The target is a head-tail connector protein from Planococcaceae, or possibly one domain of it, and the binder is a 120-residue nanobody. The site combines helical surface with neighbouring loops.

Target sequence: MPSIEQVRKDLRVSSNAFDDEIESLMAAARADLKSSGVSAEKVDATTNTDPLIDRAIRIYCKAEYGFDNPEAPRFRESYQMLKDHLCLAGDYREQSVE

Starting nanobody: QVQLQESGGGLVQAGGSLRLSCAASGSSYSFRIMGWYRQAPGKEREFVAGISRSGGTEYADSVKGRFTISRDNDTVYLQMNSLKPEDTAVYYCAAWRQSSSGSGRSKTYWGQGTQVTVSS

Structure prediction before any mutation:
Amino acid sequence: MPSIEQVRKDLRVSSNAFDDEIESLMAAARADLKSSGVSAEKVDATTNTDPLIDRAIRIYCKAEYGFDNPEAPRFRESYQMLKDHLCLAGDYREQSVE
Amino acid sequence: QVQLQESGGGLVQAGGSLRLSCAASGSSYSFRIMGWYRQAPGKEREFVAGISRSGGTEYADSVKGRFTISRDNDTVYLQMNSLKPEDTAVYYCAAWRQSSSGSGRSKTYWGQGTQVTVSS
Repeated sequence: MPSIEQVRKDLRVSSNAFDDEIESLMAAARADLKSSGVSAEKVDATTNTDPLIDRAIRIYCKAEYGFDNPEAPRFRESYQMLKDHLCLAGDYREQSVE
Repeated sequence: QVQLQESGGGLVQAGGSLRLSCAASGSSYSFRIMGWYRQAPGKEREFVAGISRSGGTEYADSVKGRFTISRDNDTVYLQMNSLKPEDTAVYYCAAWRQSSSGSGRSKTYWGQGTQVTVSS
């Protein structure tokens, strides 16, 4: 998963006053990817992270964070397209069903 | 349906104070961030102040030390002290809700606005 520092940069947020809200969005993105069949190990990794999964989480946050966000529809579309790719690609699919 | 209703606007002399309130109506909501924006004639809407459910606050540089945001559940307040003519604007309440589902969409709600006019 991306660092919170990177997500703050993406959102053009200069302080940590809303970190709890950003972390909640990152958690929602991870939950959405896993529930869609993406590998939990890759989604939740904090080291040797996957660039496409990191990008998906960052795009989700750009789409869903904050008030006046006129670009949200574009980011939501991009997230959906990337999630659809990750769900279909064998290297990204969850291997063992619990 | 969520409706946000601002109150407390009006006309005040420079150096004076006003307190804005904004209440959400409808069933139980749990807005993660509530805040205030303002728009003066011919200008873009600008951020004034925001507050999270956990109490984290953020202010625009132009109001720091003069304005204080606070909240009680889904009611948000803006105490405006040492008002200046450049604070004259329509003030809008905003509330942001994160979806309870990861696949759901976050939503921003806006109030109708309340006029604040600061005379010199």

Numbering runs sequentially along each chain and follows no antibody scheme. All structures and outcomes here are predictions from modelled interfaces, with nothing measured.

At the start, the target's F67 lies against the nanobody's I33, Y37, A94, W96, T108 and W110, while the target's F18 meets I33, S52 and E58. CDR3 also hydrogen-bonds to the target's S24, Y60, E64 and R76. Every substitution below is in the nanobody.

The first round, Q98->D in CDR3, ranks far lower than the starting design. The glutamine hydrogen-bonds to the side chain and backbone of the target's S24 and rests against L25, whereas the variant cannot be placed reliably. Aspartate is shorter and has no amide to donate a hydrogen bond, and its charge probably suits this acidic surface poorly.

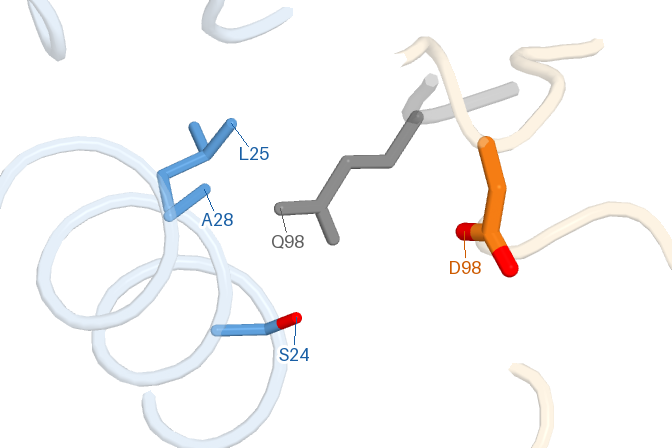
Q98->D overlaid on the earlier pose near the target's S24, L25 and A28, with the old side chain gray, the new one orange and target residues blue. Throughout, dashed lines are the polar contacts of just the one model drawn; only those that persist from model to model count as bonds in the text.

S52->Y in CDR2 also ranks far lower. The serine sits against the target's F18, and with tyrosine no dependable binding mode emerges. There is probably too little room for a second ring here.

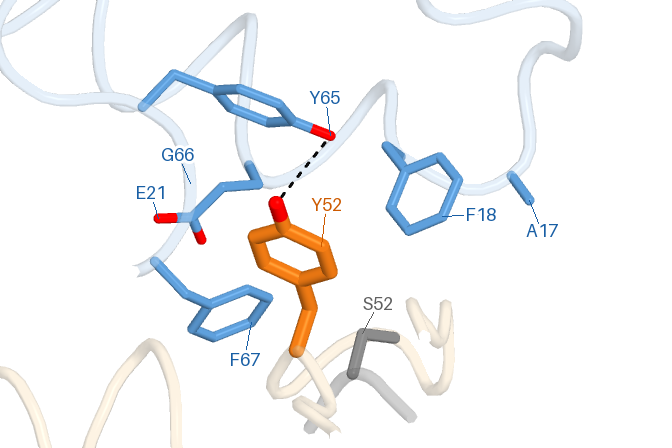
S52->Y with the target's F18, E21 and F67.

With G56->V, again in CDR2, the ranking drops steeply. Glycine only grazes the target's A17 and F18, and the valine variant has no trustworthy placement. The loop may need glycine's small size or its unusual backbone freedom.

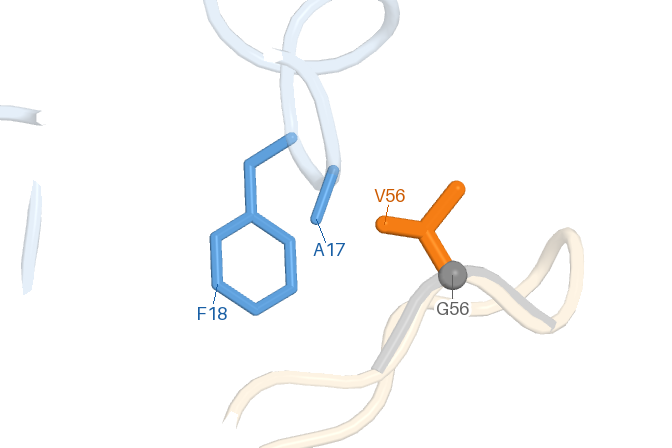
G56->V overlaid on the earlier pose beside the target's A17 and F18.

S52->G ranks higher and becomes the running best. Position 52 now only brushes the target's F18 and E21, but the backbone of the nanobody's R53 gains a hydrogen bond to E21. Removing the side chain seems to let CDR2 settle against the helix, consistent with the result for tyrosine.

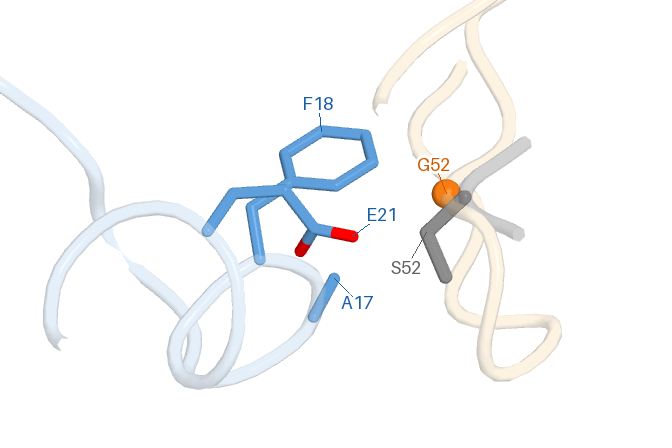
S52->G with the target's A17, F18 and E21.

In CDR3, G102->P ranks higher still and is carried forward. Glycine offered just a backbone hydrogen bond to the target's Y60. Proline keeps it and lays its ring against the target's A28, A31 and D32. Small alanines leave a surface well suited to a compact nonpolar group, and the ring may also steady the loop.

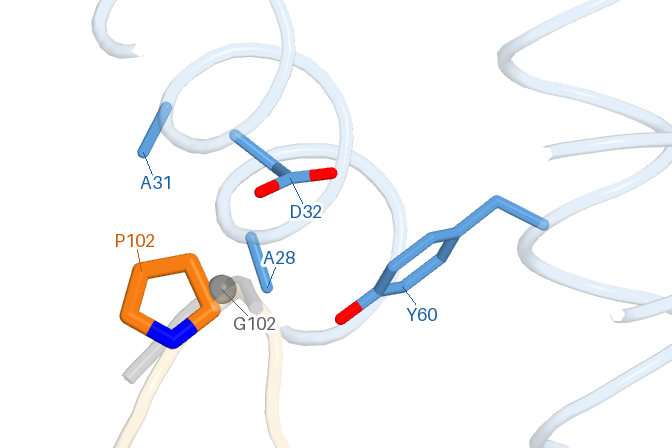
G102->P with the target's A28, A31, D32 and Y60.

S106->R ranks far below the running best. This CDR3 serine fits closely against the target's E64, hydrogen-bonding through both its hydroxyl and its backbone. Arginine might seem a natural partner for glutamate, yet the model finds no convincing arrangement. It is probably too long for the spot, and it brings positive charge near the target's R76.

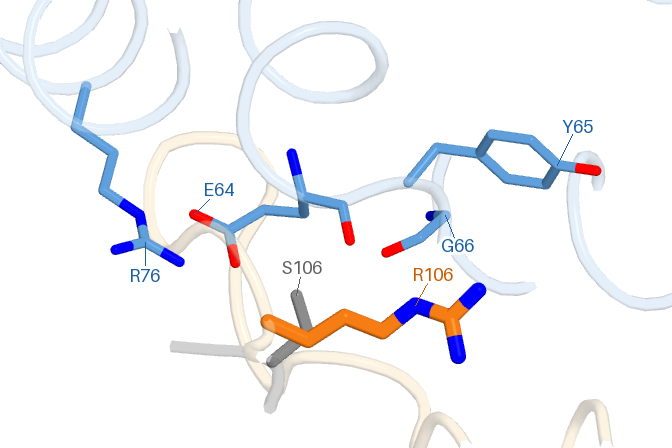
S106->R overlaid on the earlier pose near the target's E64 and R76.

Next door, R105->H ranks higher, joining G52 and P102 in the running best. The arginine lay against the target's R76, putting like charges together. Histidine contacts both E64 and R76 on the target and hydrogen-bonds to each. Mostly neutral and able to donate and accept, it likely relieves the repulsion while serving both partners.

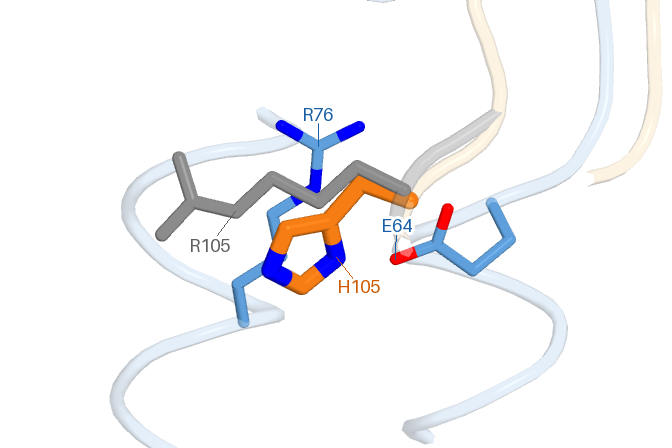
R105->H with the target's E64 and R76.

A lower ranking follows S99->P in CDR3. Serine had no persistent contact, and proline gains one with the target's L25. However, the nanobody's Q98 loses its close fit to the target's S24 and its hydrogen bond to that backbone, and R32 in CDR1 loses its own bond to S24. The ring probably bends the loop at its neighbours' expense.

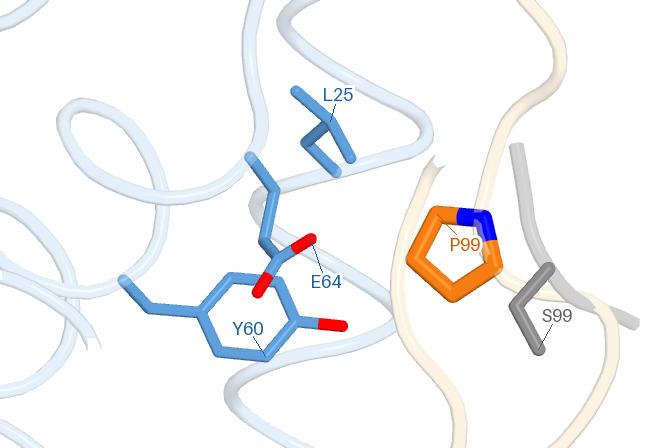
S99->P with the target's L25, Y60 and E64.

G35->D, in CDR1, ranks much lower. The glycine lies at the edge of the target's F67, and the variant cannot be docked with confidence. A carboxylate would probably crowd that ring and bury a charge in nonpolar surroundings.

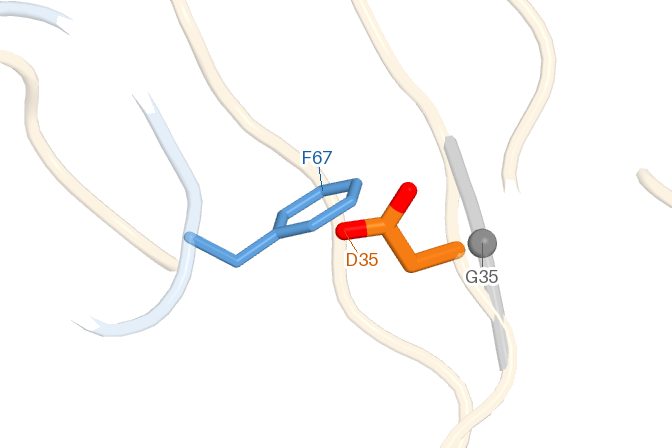
G35->D overlaid on the earlier pose beside the target's F67.

Tried again on the current running best, Q98->D once more ranks far lower. This time the contacts can be read: aspartate still hydrogen-bonds to the target's S24, but the bond to its backbone and the packing with S24 and L25 are gone. The nanobody's R32 also lets go of S24. Glutamine's reach and amide both appear to matter.

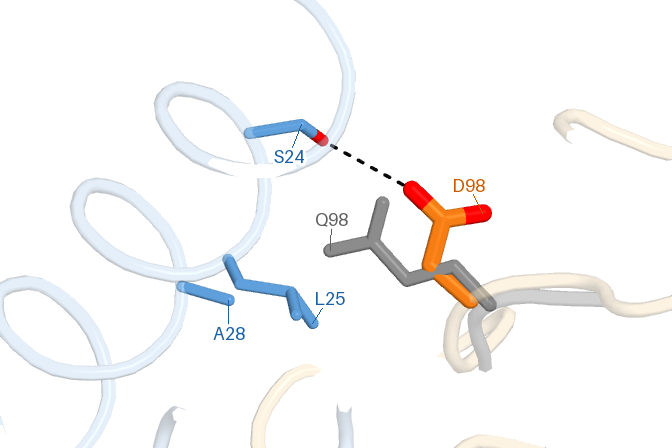
Q98->D with the target's S24, L25 and A28.

The conservative S103->T in CDR3 ranks lower. Both residues only skim the target's D32, so the contacts do not explain the drop.

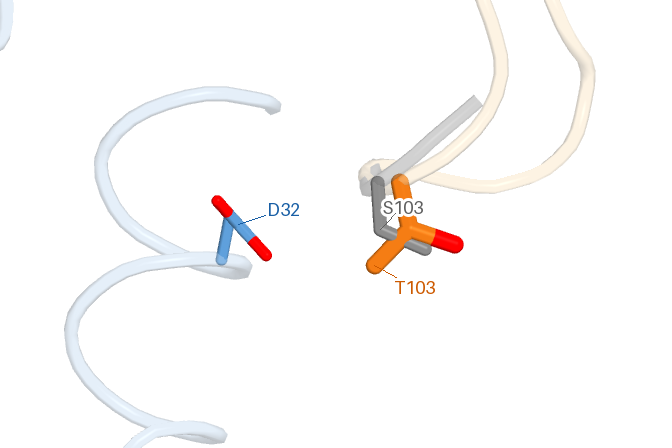
S103->T beside the target's D32.

P102->S ranks lower too. Serine still meets the target's D32, but gives up A28, A31 and the backbone hydrogen bond to Y60. A small polar side chain apparently cannot replace the ring's nonpolar surface and rigidity.

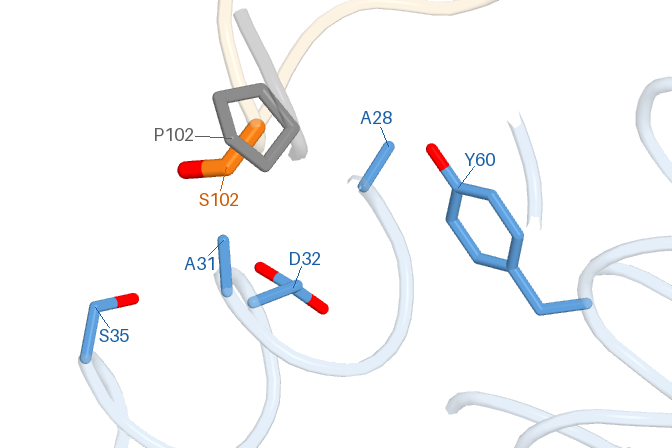
P102->S with the target's A28, A31, D32 and Y60.

Back in CDR2, G56->Y falls far down the ranking. Glycine's light touch on the target's A17 and F18 gives way to an uncertain placement, as with valine. Since branched and aromatic side chains fare alike, a need for space or for glycine's backbone geometry is plausible.

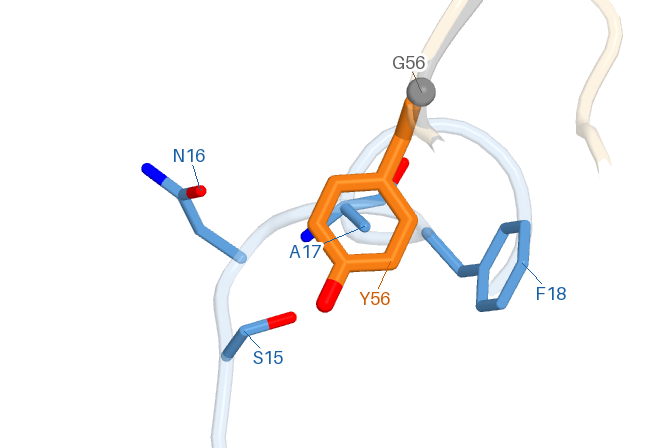
G56->Y overlaid on the earlier pose near the target's A17 and F18.

P102->K ranks below the running best. Lysine hydrogen-bonds to the target's S35 but loses proline's contacts with A28, A31, D32 and Y60, and forms no salt bridge to D32. As with glycine and serine, the comparison suggests that this patch prefers a compact, rigid ring.

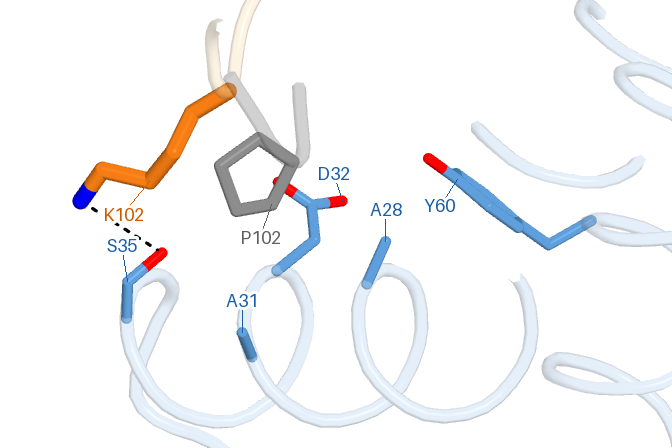
P102->K with the target's A28, A31, D32, S35 and Y60.

For I51->P in CDR2, the ranking is far lower. Isoleucine has only marginal contact with the target's F18, yet the variant has no reliable docking. This position normally points into the nanobody's core from a beta strand, so proline may disturb the support for the loop.

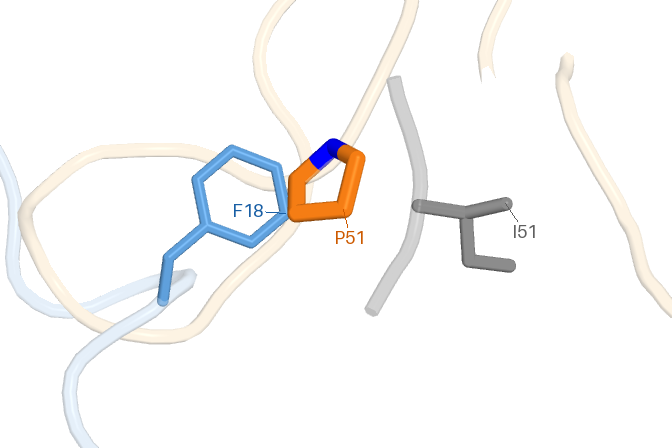
I51->P overlaid on the earlier pose near the target's F18.

T57->L in CDR2 leaves the ranking about level, and threonine stays. Either residue merely grazes the target's A17, so the extra nonpolar surface seems to find little to cover.

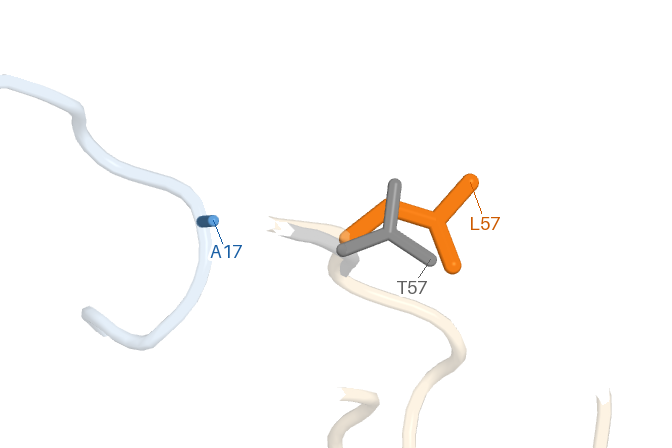
T57->L beside the target's A17.

G52->P ranks far lower. Glycine lies lightly against the target's F18 and E21, while the proline variant finds no credible fit. Taken with serine and tyrosine, this suggests that the position does best with minimal bulk and a free backbone.

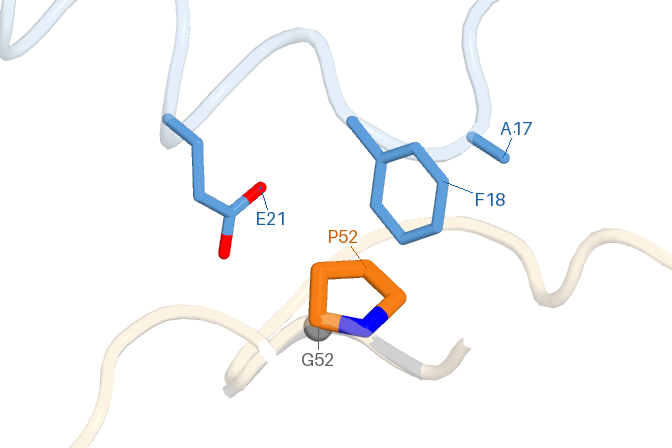
G52->P overlaid on the earlier pose near the target's F18 and E21.

R53->T in CDR2 ranks about the same, so arginine is retained. The hydrogen bond to the target's E21 survives, although the nanobody's W96 loses contact with that glutamate. The bond comes from the backbone of position 53, which likely explains why the side chain matters little.

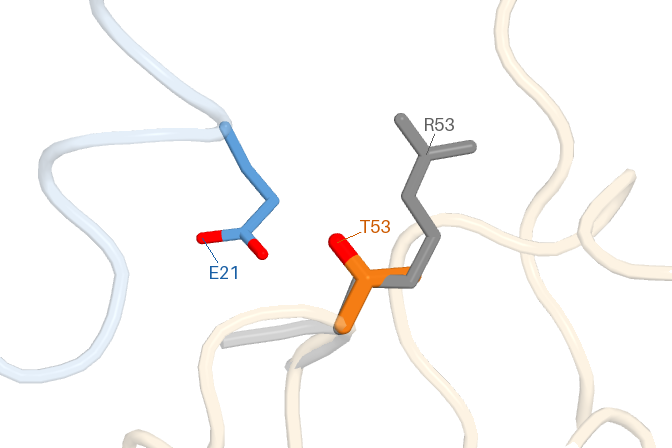
R53->T beside the target's E21.

The overall best design carries S52->G + G102->P + R105->H, each of which improved the ranking in its own round. It ranks far higher than the start, and its predicted interface is moderately confident.

Final nanobody: QVQLQESGGGLVQAGGSLRLSCAASGSSYSFRIMGWYRQAPGKEREFVAGIGRSGGTEYADSVKGRFTISRDNDTVYLQMNSLKPEDTAVYYCAAWRQSSSPSGHSKTYWGQGTQVTVSS

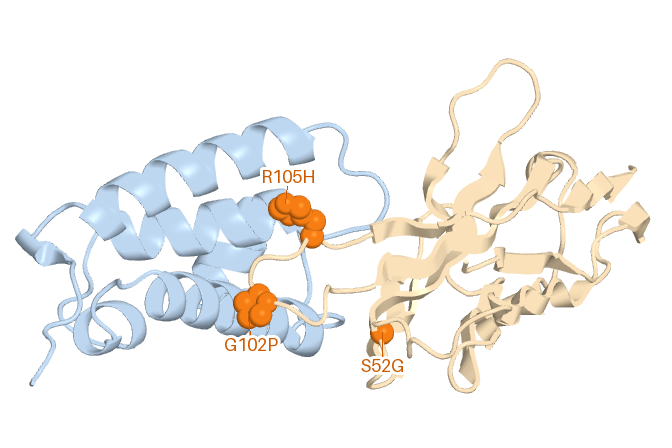
The whole final complex, with the target pale blue, the nanobody pale orange and side chains that differ from the start as orange spheres.

The predictions favor a binder that surrounds the target's F67 with nonpolar and aromatic groups, here I33, Y37, A94, W96 and W110, with W96 also reaching the target's L25 and E64. These binder residues were never substituted, so their role is inferred from contacts alone. Glycine at 35 appears to leave that ring room. Near the target's F18 and E21, the preference is for glycine at 52 and 56 and a backbone hydrogen bond from 53, while the side chains at 53 and 57 tolerated the changes tried.

In CDR3, the predictions favor glutamine at 98 for the target's S24 and L25, proline at 102 for A28, A31 and D32, histidine at 105 between E64 and R76, and a small hydroxyl at 106 for E64. They argue against bulk at 52, 56 and 106, aspartate at 35 or 98, and positive charge beside the target's R76. Threonine at 103 is also disfavored, for unclear reasons. Proline is favored at 102, where its ring meets the helix and the existing hydrogen bond survives, but is best avoided at 51, 52 and 99.